Client: How does a nanobody grip a helical surface where exposed hydrophobic side chains lie among an arginine and several glutamates? The target is a UPF0033 domain-containing protein from Rhodospirillales.

Target sequence: MTIEKKHFLDITADVCPMTFVKTRLLIEKMSSGENAEIRLVGAEPIENVPASVRELGHTVLKIEPEEQDSKSGDNIVHLLTIHKN

Starting nanobody: QVQLQESGGGSVQAGGSLRLSCVASGSISRIFITDWYRQAPGKQRELVAGIYPGGVTLYGDFVKGRFTISRDNAKNTVYLQMDSLKPEDTAVYYCAAFVRGRGGRPRMYWGHGTQVTVSS

Predicted complex (target, then binder):
Amino acid sequence: MTIEKKHFLDITADVCPMTFVKTRLLIEKMSSGENAEIRLVGAEPIENVPASVRELGHTVLKIEPEEQDSKSGDNIVHLLTIHKN
Amino acid sequence: QVQLQESGGGSVQAGGSLRLSCVASGSISRIFITDWYRQAPGKQRELVAGIYPGGVTLYGDFVKGRFTISRDNAKNTVYLQMDSLKPEDTAVYYCAAFVRGRGGRPRMYWGHGTQVTVSS
Repeated sequence: MTIEKKHFLDITADVCPMTFVKTRLLIEKMSSGENAEIRLVGAEPIENVPASVRELGHTVLKIEPEEQDSKSGDNIVHLLTIHKN
Repeated sequence: QVQLQESGGGSVQAGGSLRLSCVASGSISRIFITDWYRQAPGKQRELVAGIYPGGVTLYGDFVKGRFTISRDNAKNTVYLQMDSLKPEDTAVYYCAAFVRGRGGRPRMYWGHGTQVTVSS
């Protein structure tokens, strides 16, 4: 199945609970079957934003460092790809 | 750790109104989003309305201004006022709370649901 990216959110400047609020608002503007990319950084958002997407009943397709040559770590920006069911 | 109890459901004719209530108890200080969802038989659960920190509200597109979510913090209660009801609004309506747990990990808690039936 071809995954088509249609929505984008950058929460790299946000902290909990605003990271969750903005992610939730993004999802509610999406239609079923659409994808989104979310830029995020920090150990808490990297763990908890994908968890919140799953709690809402949607799919996390992947989460990976934004740059291929980036070192791993929680101070490296990650790109989270989600699918609204 | 959080318990949610819905009430206010029932049967109405199209064009009528109902007000649903969701009373929260338990560790309610950790709730940061309260939602109403609905699910009709054979369909996916869908967001009706949500109320966020600071009183920001969000509605599903199908609502089209007919429903209003509100909160009474003194009573730990979230309301859904439903006006201009249509037969397609027939569903079980669920209250849900998004809770910030230990370590910031999100958890959702659900009520048991209240039936809304709209007849033509």

Consultant: It has to cover the greasy patches without burying charges unpaired. All structures and binding effects here are computed, not measured. Numbering runs sequentially along each chain, with no antibody scheme.

At the start, binder F32 in CDR1 rests on target P17 and F20, and binder D35 forms a salt bridge with target R24. CDR2 covers target V21 and L25, while CDR3 lies along the target helix bearing N48, A51, S52, E55 and L56.

Client: What does the binder mutation R100E do in CDR3?

Consultant: It scores about level with the start, which remains the incumbent. The arginine only grazes target C16, and the glutamate grazes C16 and P17. Binder I33 and F98 gain contact with target F20, but to no net benefit.

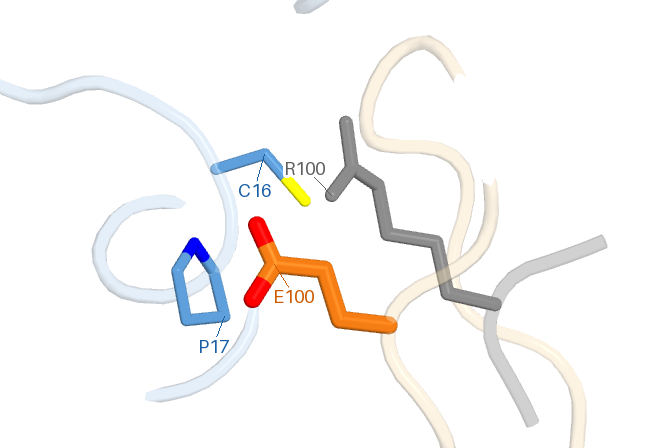
R100E near target C16 and P17, with the old side chain gray, the new one orange and target residues blue. Throughout, dashed lines are the polar contacts of just the one model drawn; only those that persist from model to model count as bonds in the text.

Client: And Y52L, in CDR2?

Consultant: Predicted binding is essentially unchanged, so tyrosine stays. Leucine keeps the contact with target V21 but cannot make tyrosine's hydrogen bond to target R24, which suggests that bond adds little in this design.

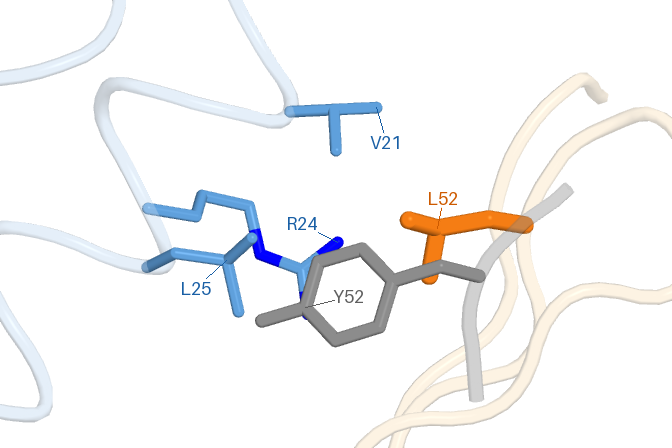
Y52L beside target V21, R24 and L25.

Client: What about Y52G together with R105L in CDR3?

Consultant: The pair scores below the incumbent. Glycine removes the ring that meets target V21 and R24, while leucine replaces an arginine that skims target E47, N48 and A51. The design has no reliable placement, and neither mutation can be blamed alone.

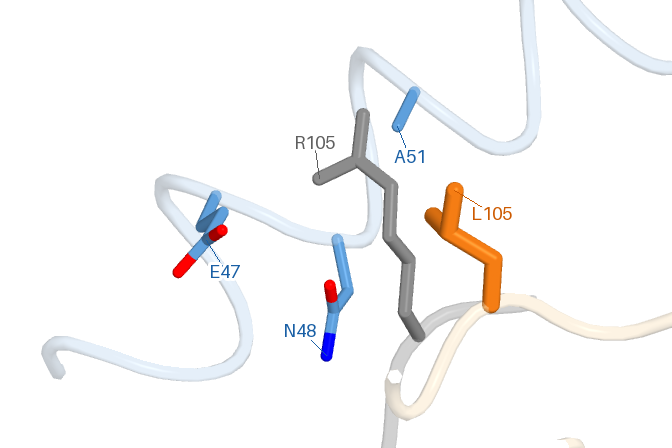
R105L near target E47, N48 and A51.

Client: How does D35W fare in CDR1?

Consultant: It is predicted to bind more weakly. Aspartate offers target R24 a compact negative charge, whereas tryptophan is bulky and neutral. With the new pose uncertain, either crowding or the missing salt bridge could be responsible.

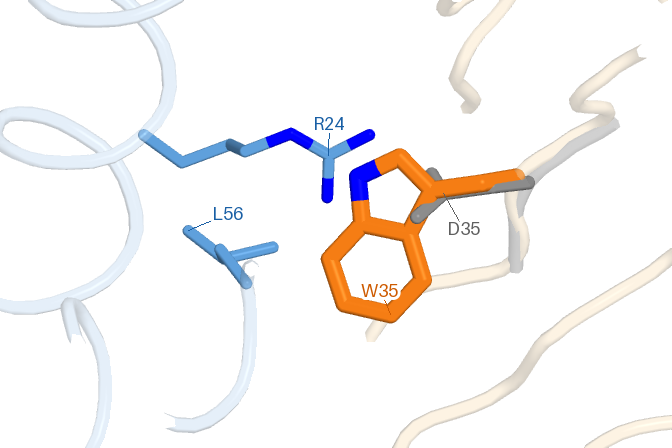
D35W laid onto the earlier pose, with target R24 and L56.

Client: Suppose CDR1 takes both F32M and I33Q?

Consultant: That design scores below the incumbent, and its contacts cannot be assigned with confidence. Binder F32 normally lies against target P17 and F20, while I33 hardly reaches target R24. Losing the flat ring may matter, but so may adding a polar glutamine.

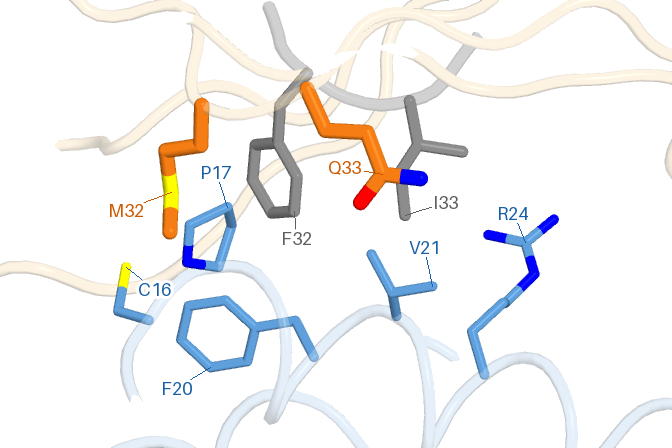
F32M and I33Q with target P17, F20 and R24.

Client: What happens with D35S?

Consultant: Predicted binding is weaker, with no dependable pose. Serine is small and unlikely to crowd anything, yet like tryptophan it cannot form a salt bridge with target R24. Lost charge is the simplest explanation for both results.

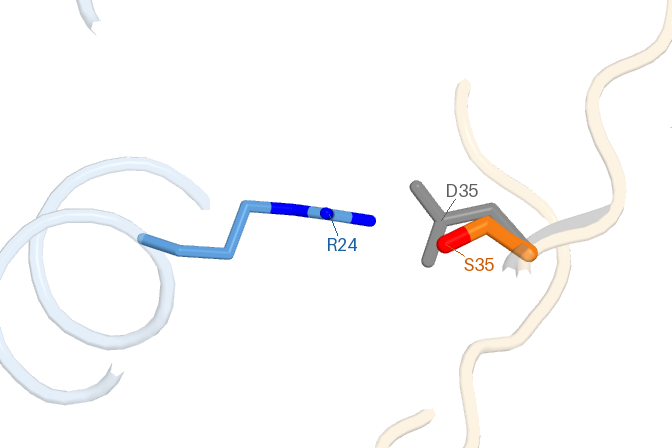
D35S laid onto the earlier pose, facing target R24.

Client: And F32Y alone?

Consultant: It ties with the incumbent, roughly, and is not kept. Tyrosine preserves the ring that phenylalanine sets against target P17 and F20. That may explain the tolerance, although where the tyrosine sits is unresolved.

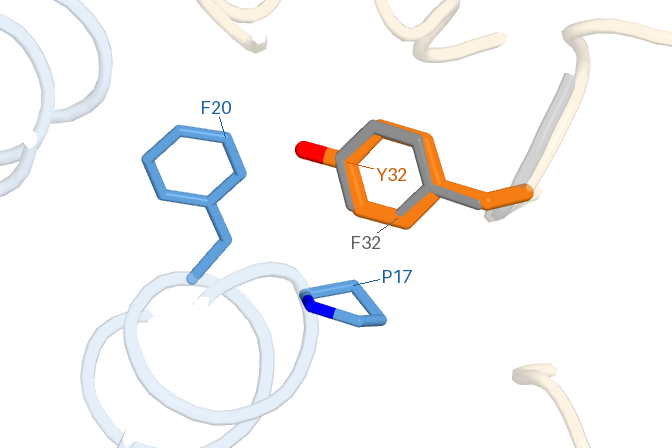
F32Y laid onto the earlier pose, with target P17 and F20.

Client: What does I33Y do next door?

Consultant: This design scores above the start and becomes the incumbent. Isoleucine only brushes target R24, whereas tyrosine reaches target F20, R24 and L56. A longer ring with a polar tip plausibly suits that mixed surface, but the contacts are too light to explain the gain firmly.

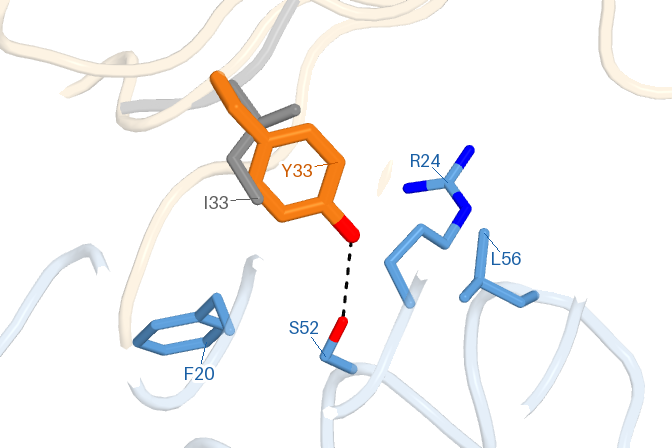
I33Y with target F20, R24, S52 and L56, the old binder laid onto the new pose.

Client: With Y33 in place, what about M108L in CDR3?

Consultant: It scores much the same, so methionine stays. Both residues lean on target E55 and hydrogen-bond to it through the backbone, an interaction that needs no particular side chain. Leucine's extra contact with target L56 brings no evident advantage.

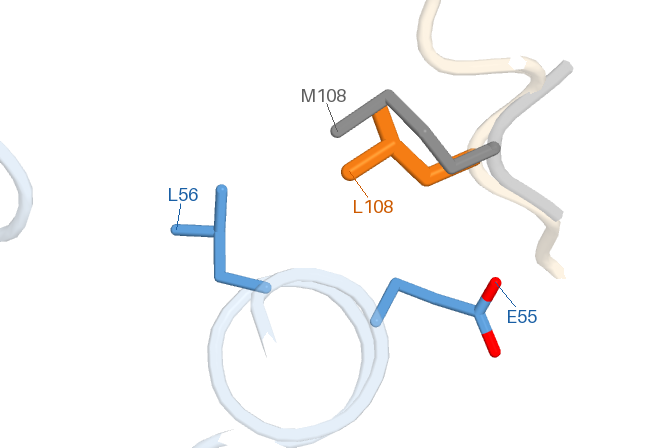
M108L beside target E55 and L56.

Client: How about Y33D?

Consultant: It falls far below the incumbent and has no trustworthy pose. Target R24 might seem to invite an acid, but the tyrosine also borders target F20 and L56. A short, charged side chain probably pays heavily for shedding water near those hydrophobic groups.

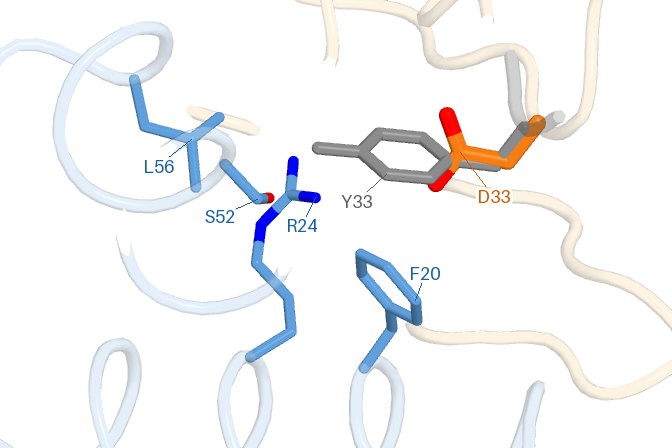
Y33D laid onto the earlier pose, with target F20, R24, S52 and L56.

Client: What comes of Y52H?

Consultant: It is predicted to bind far more tightly and is carried forward. In the incumbent, tyrosine contacts only target V21; histidine meets target P17 instead. Binder Y33 settles onto target F20, and in the framework Q44 gains a hydrogen bond to target S32 and L47 a backbone one to target E28. The smaller, polar ring may let the whole face seat better.

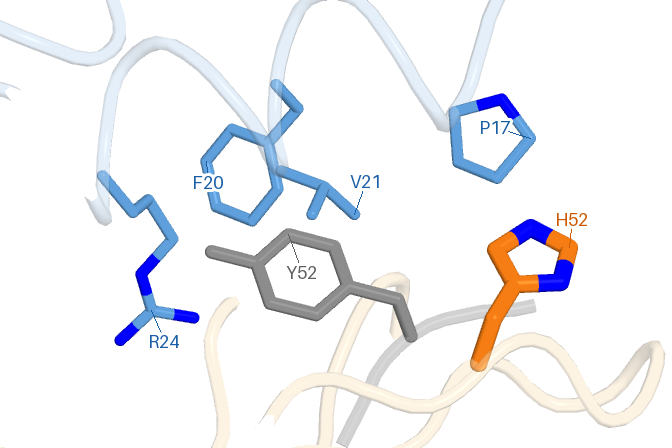
Y52H among target P17, F20, V21 and R24.

Client: And the adjacent CDR2 mutation, P53T?

Consultant: That scores far below the new incumbent. Neither proline nor threonine holds a steady contact with the target, yet binder F32 loses target C16 and P17, and binder L47 loses target R24. The effect looks indirect, perhaps through a change in loop shape once proline's constraint is gone.

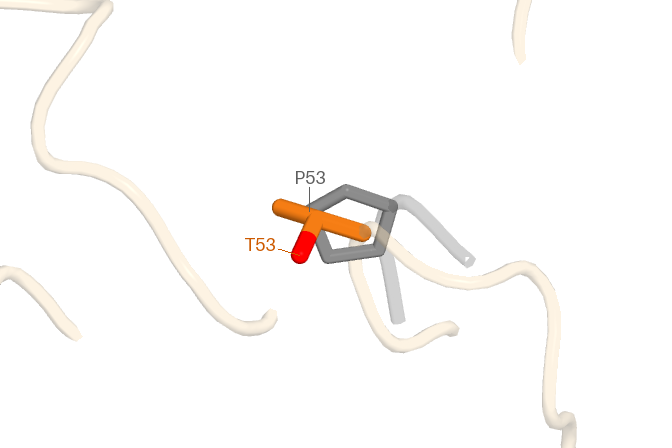
P53T, with no target residue close enough to be drawn.

Client: What if F32H is paired with Y33F?

Consultant: Much weaker binding is predicted. Histidine keeps target P17 and F20 but loses C16, phenylalanine keeps tyrosine's contacts with target F20 and V21, and binder M108 leaves target L56. These modest changes hardly explain so large a drop, and the two mutations cannot be separated.

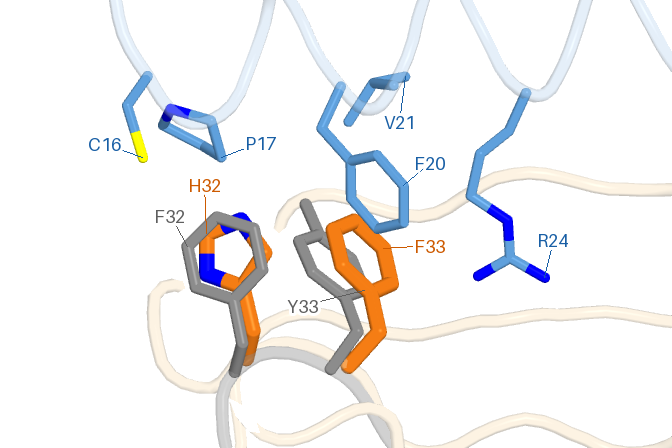
F32H and Y33F with target C16, P17, F20 and V21.

Client: What about Y33N?

Consultant: It scores far below the incumbent. Asparagine still touches target F20 but gives up V21, and binder P106 loses target E55. A small polar group apparently cannot replace the broad surface of tyrosine.

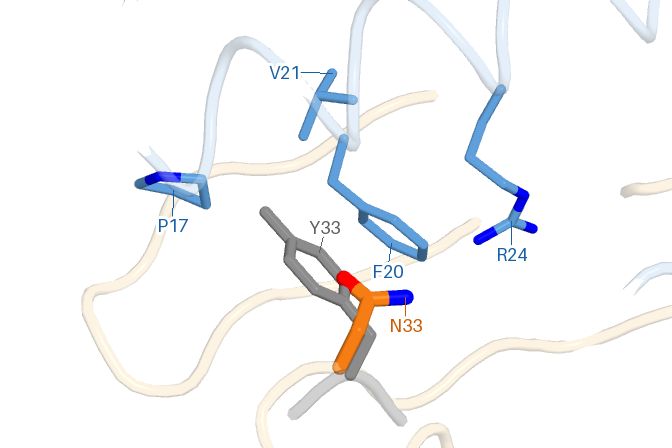
Y33N near target P17, F20, V21 and R24.

Client: How does P53T do alongside V99G in CDR3?

Consultant: Together they score above the incumbent, and both are kept. The pose shifts, bringing T53 onto target P17, while position 99 has no steady contact before or after. Binder Y33 trades target V21 for R24 and a hydrogen bond to target S52. Binder F32 trades target P17 for N48, and binder Y37 loses a hydrogen bond to target R24.

Since P53T alone scores so poorly, V99G makes the difference in this pairing, perhaps by letting CDR3 flex. Its effect without P53T is unknown.

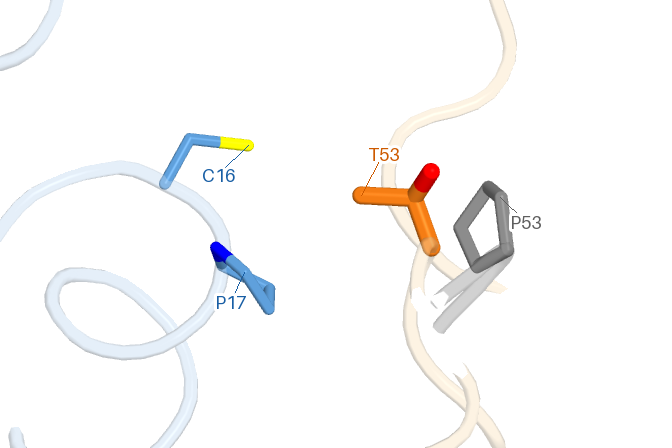
P53T with target C16 and P17, the old binder laid onto the new pose.

Client: From there, what does H52V do?

Consultant: The design is predicted to bind far more weakly. Histidine now spans target P17 and V21 and hydrogen-bonds to target R24. Valine retains only V21, and binder T53 also comes off P17. In this pose, the position seems to need more than a small hydrophobic contact.

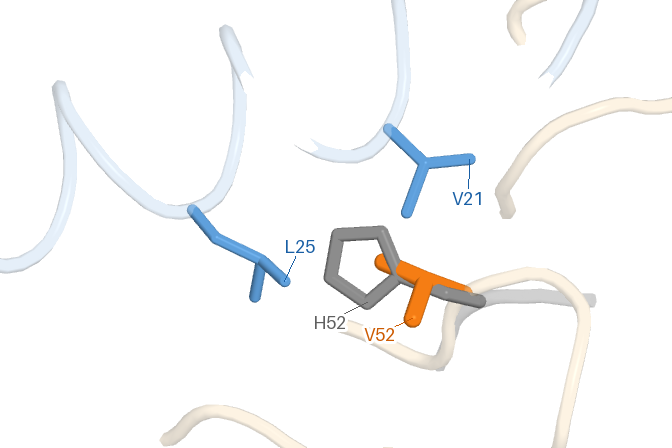
H52V with target V21 and L25, the old binder laid onto the new pose.

Client: And P106N in CDR3?

Consultant: It lands far below the incumbent. Proline's fit against target E47 and A51 gives way to a hydrogen bond with target N48. The framework gains contacts with target L56 and E28, but binder F32, Y33 and T53 lose their packing against target N48, S52 and P17, respectively. The rigid proline may help hold the loops in register.

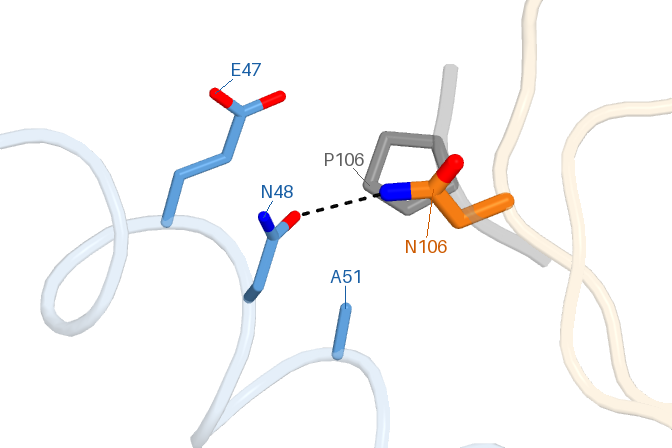
P106N beside target E47, N48 and A51.

Client: What is the result of Y33R?

Consultant: Predicted binding is far weaker, and no pose is convincing. Tyrosine nestles among target F20, R24 and S52, hydrogen-bonding to the serine. Arginine would remove the ring and put a positive charge beside R24, where repulsion is likely.

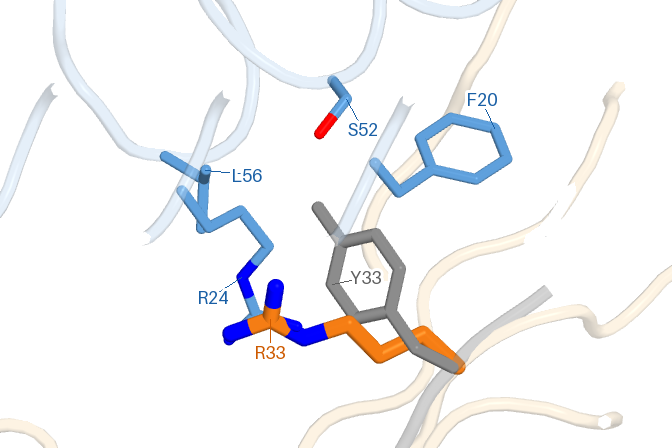
Y33R laid onto the earlier pose, with target F20, R24, S52 and L56.

Client: What about R30L in CDR1 with H52F?

Consultant: The combination scores far below the incumbent, with its placement in doubt. Binder R30 only skirts target C16, whereas H52 engages target P17, V21 and R24. Phenylalanine cannot accept histidine's hydrogen bond, a plausible cause, though R30L may contribute.

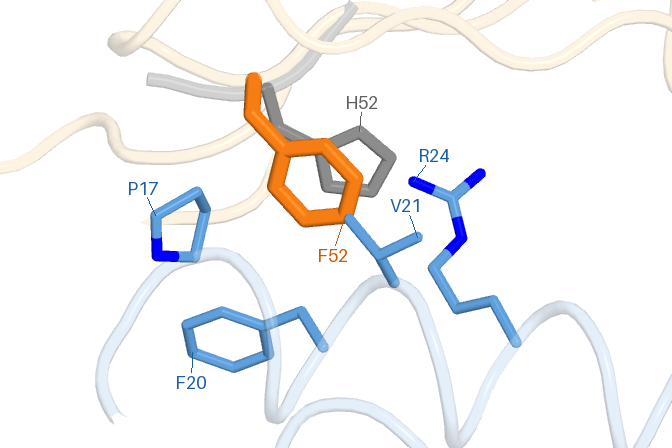
H52F laid onto the earlier pose, with target P17, F20, V21 and R24.

Client: Which design comes out best overall?

Consultant: The one carrying I33Y, Y52H, P53T and V99G. It scores far above the start, and its interface is predicted with confidence.

Final sequence: QVQLQESGGGSVQAGGSLRLSCVASGSISRIFYTDWYRQAPGKQRELVAGIHTGGVTLYGDFVKGRFTISRDNAKNTVYLQMDSLKPEDTAVYYCAAFGRGRGGRPRMYWGHGTQVTVSS

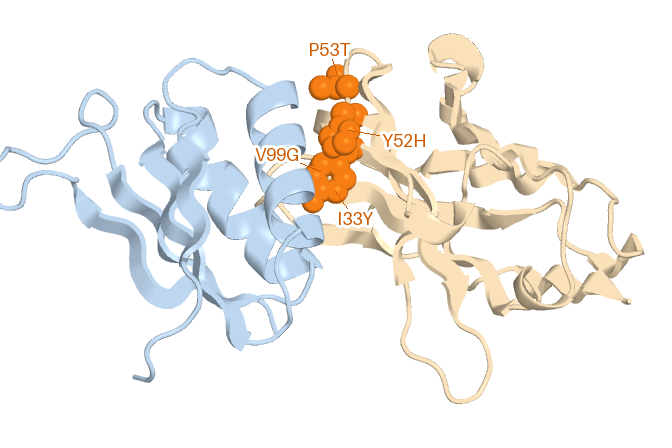
The whole final complex, with the target pale blue, the binder pale orange and side chains that differ from the start as orange spheres.

Client: So what does this target want from a binder?

Consultant: The predictions favor aromatic cover for target F20, supplied by binder F32, Y33 and F98, next to polar partners for target R24: an aspartate at binder position 35 and a histidine at 52. Tyrosine suits position 33, where it also hydrogen-bonds to target S52. Threonine at 53 is favored only in company with glycine at 99.

Along the other target helix, binder P106 sits against E47 and A51, and the backbone at binder position 108 bonds to target E55 with either methionine or leucine. Binder R100 ends up in a salt bridge with target E47, though its value in that pose is untested.

The predictions argue against removing the charge at 35, placing charged or small polar residues at 33, swapping histidine for valine at 52, or exchanging the proline at 106 for asparagine.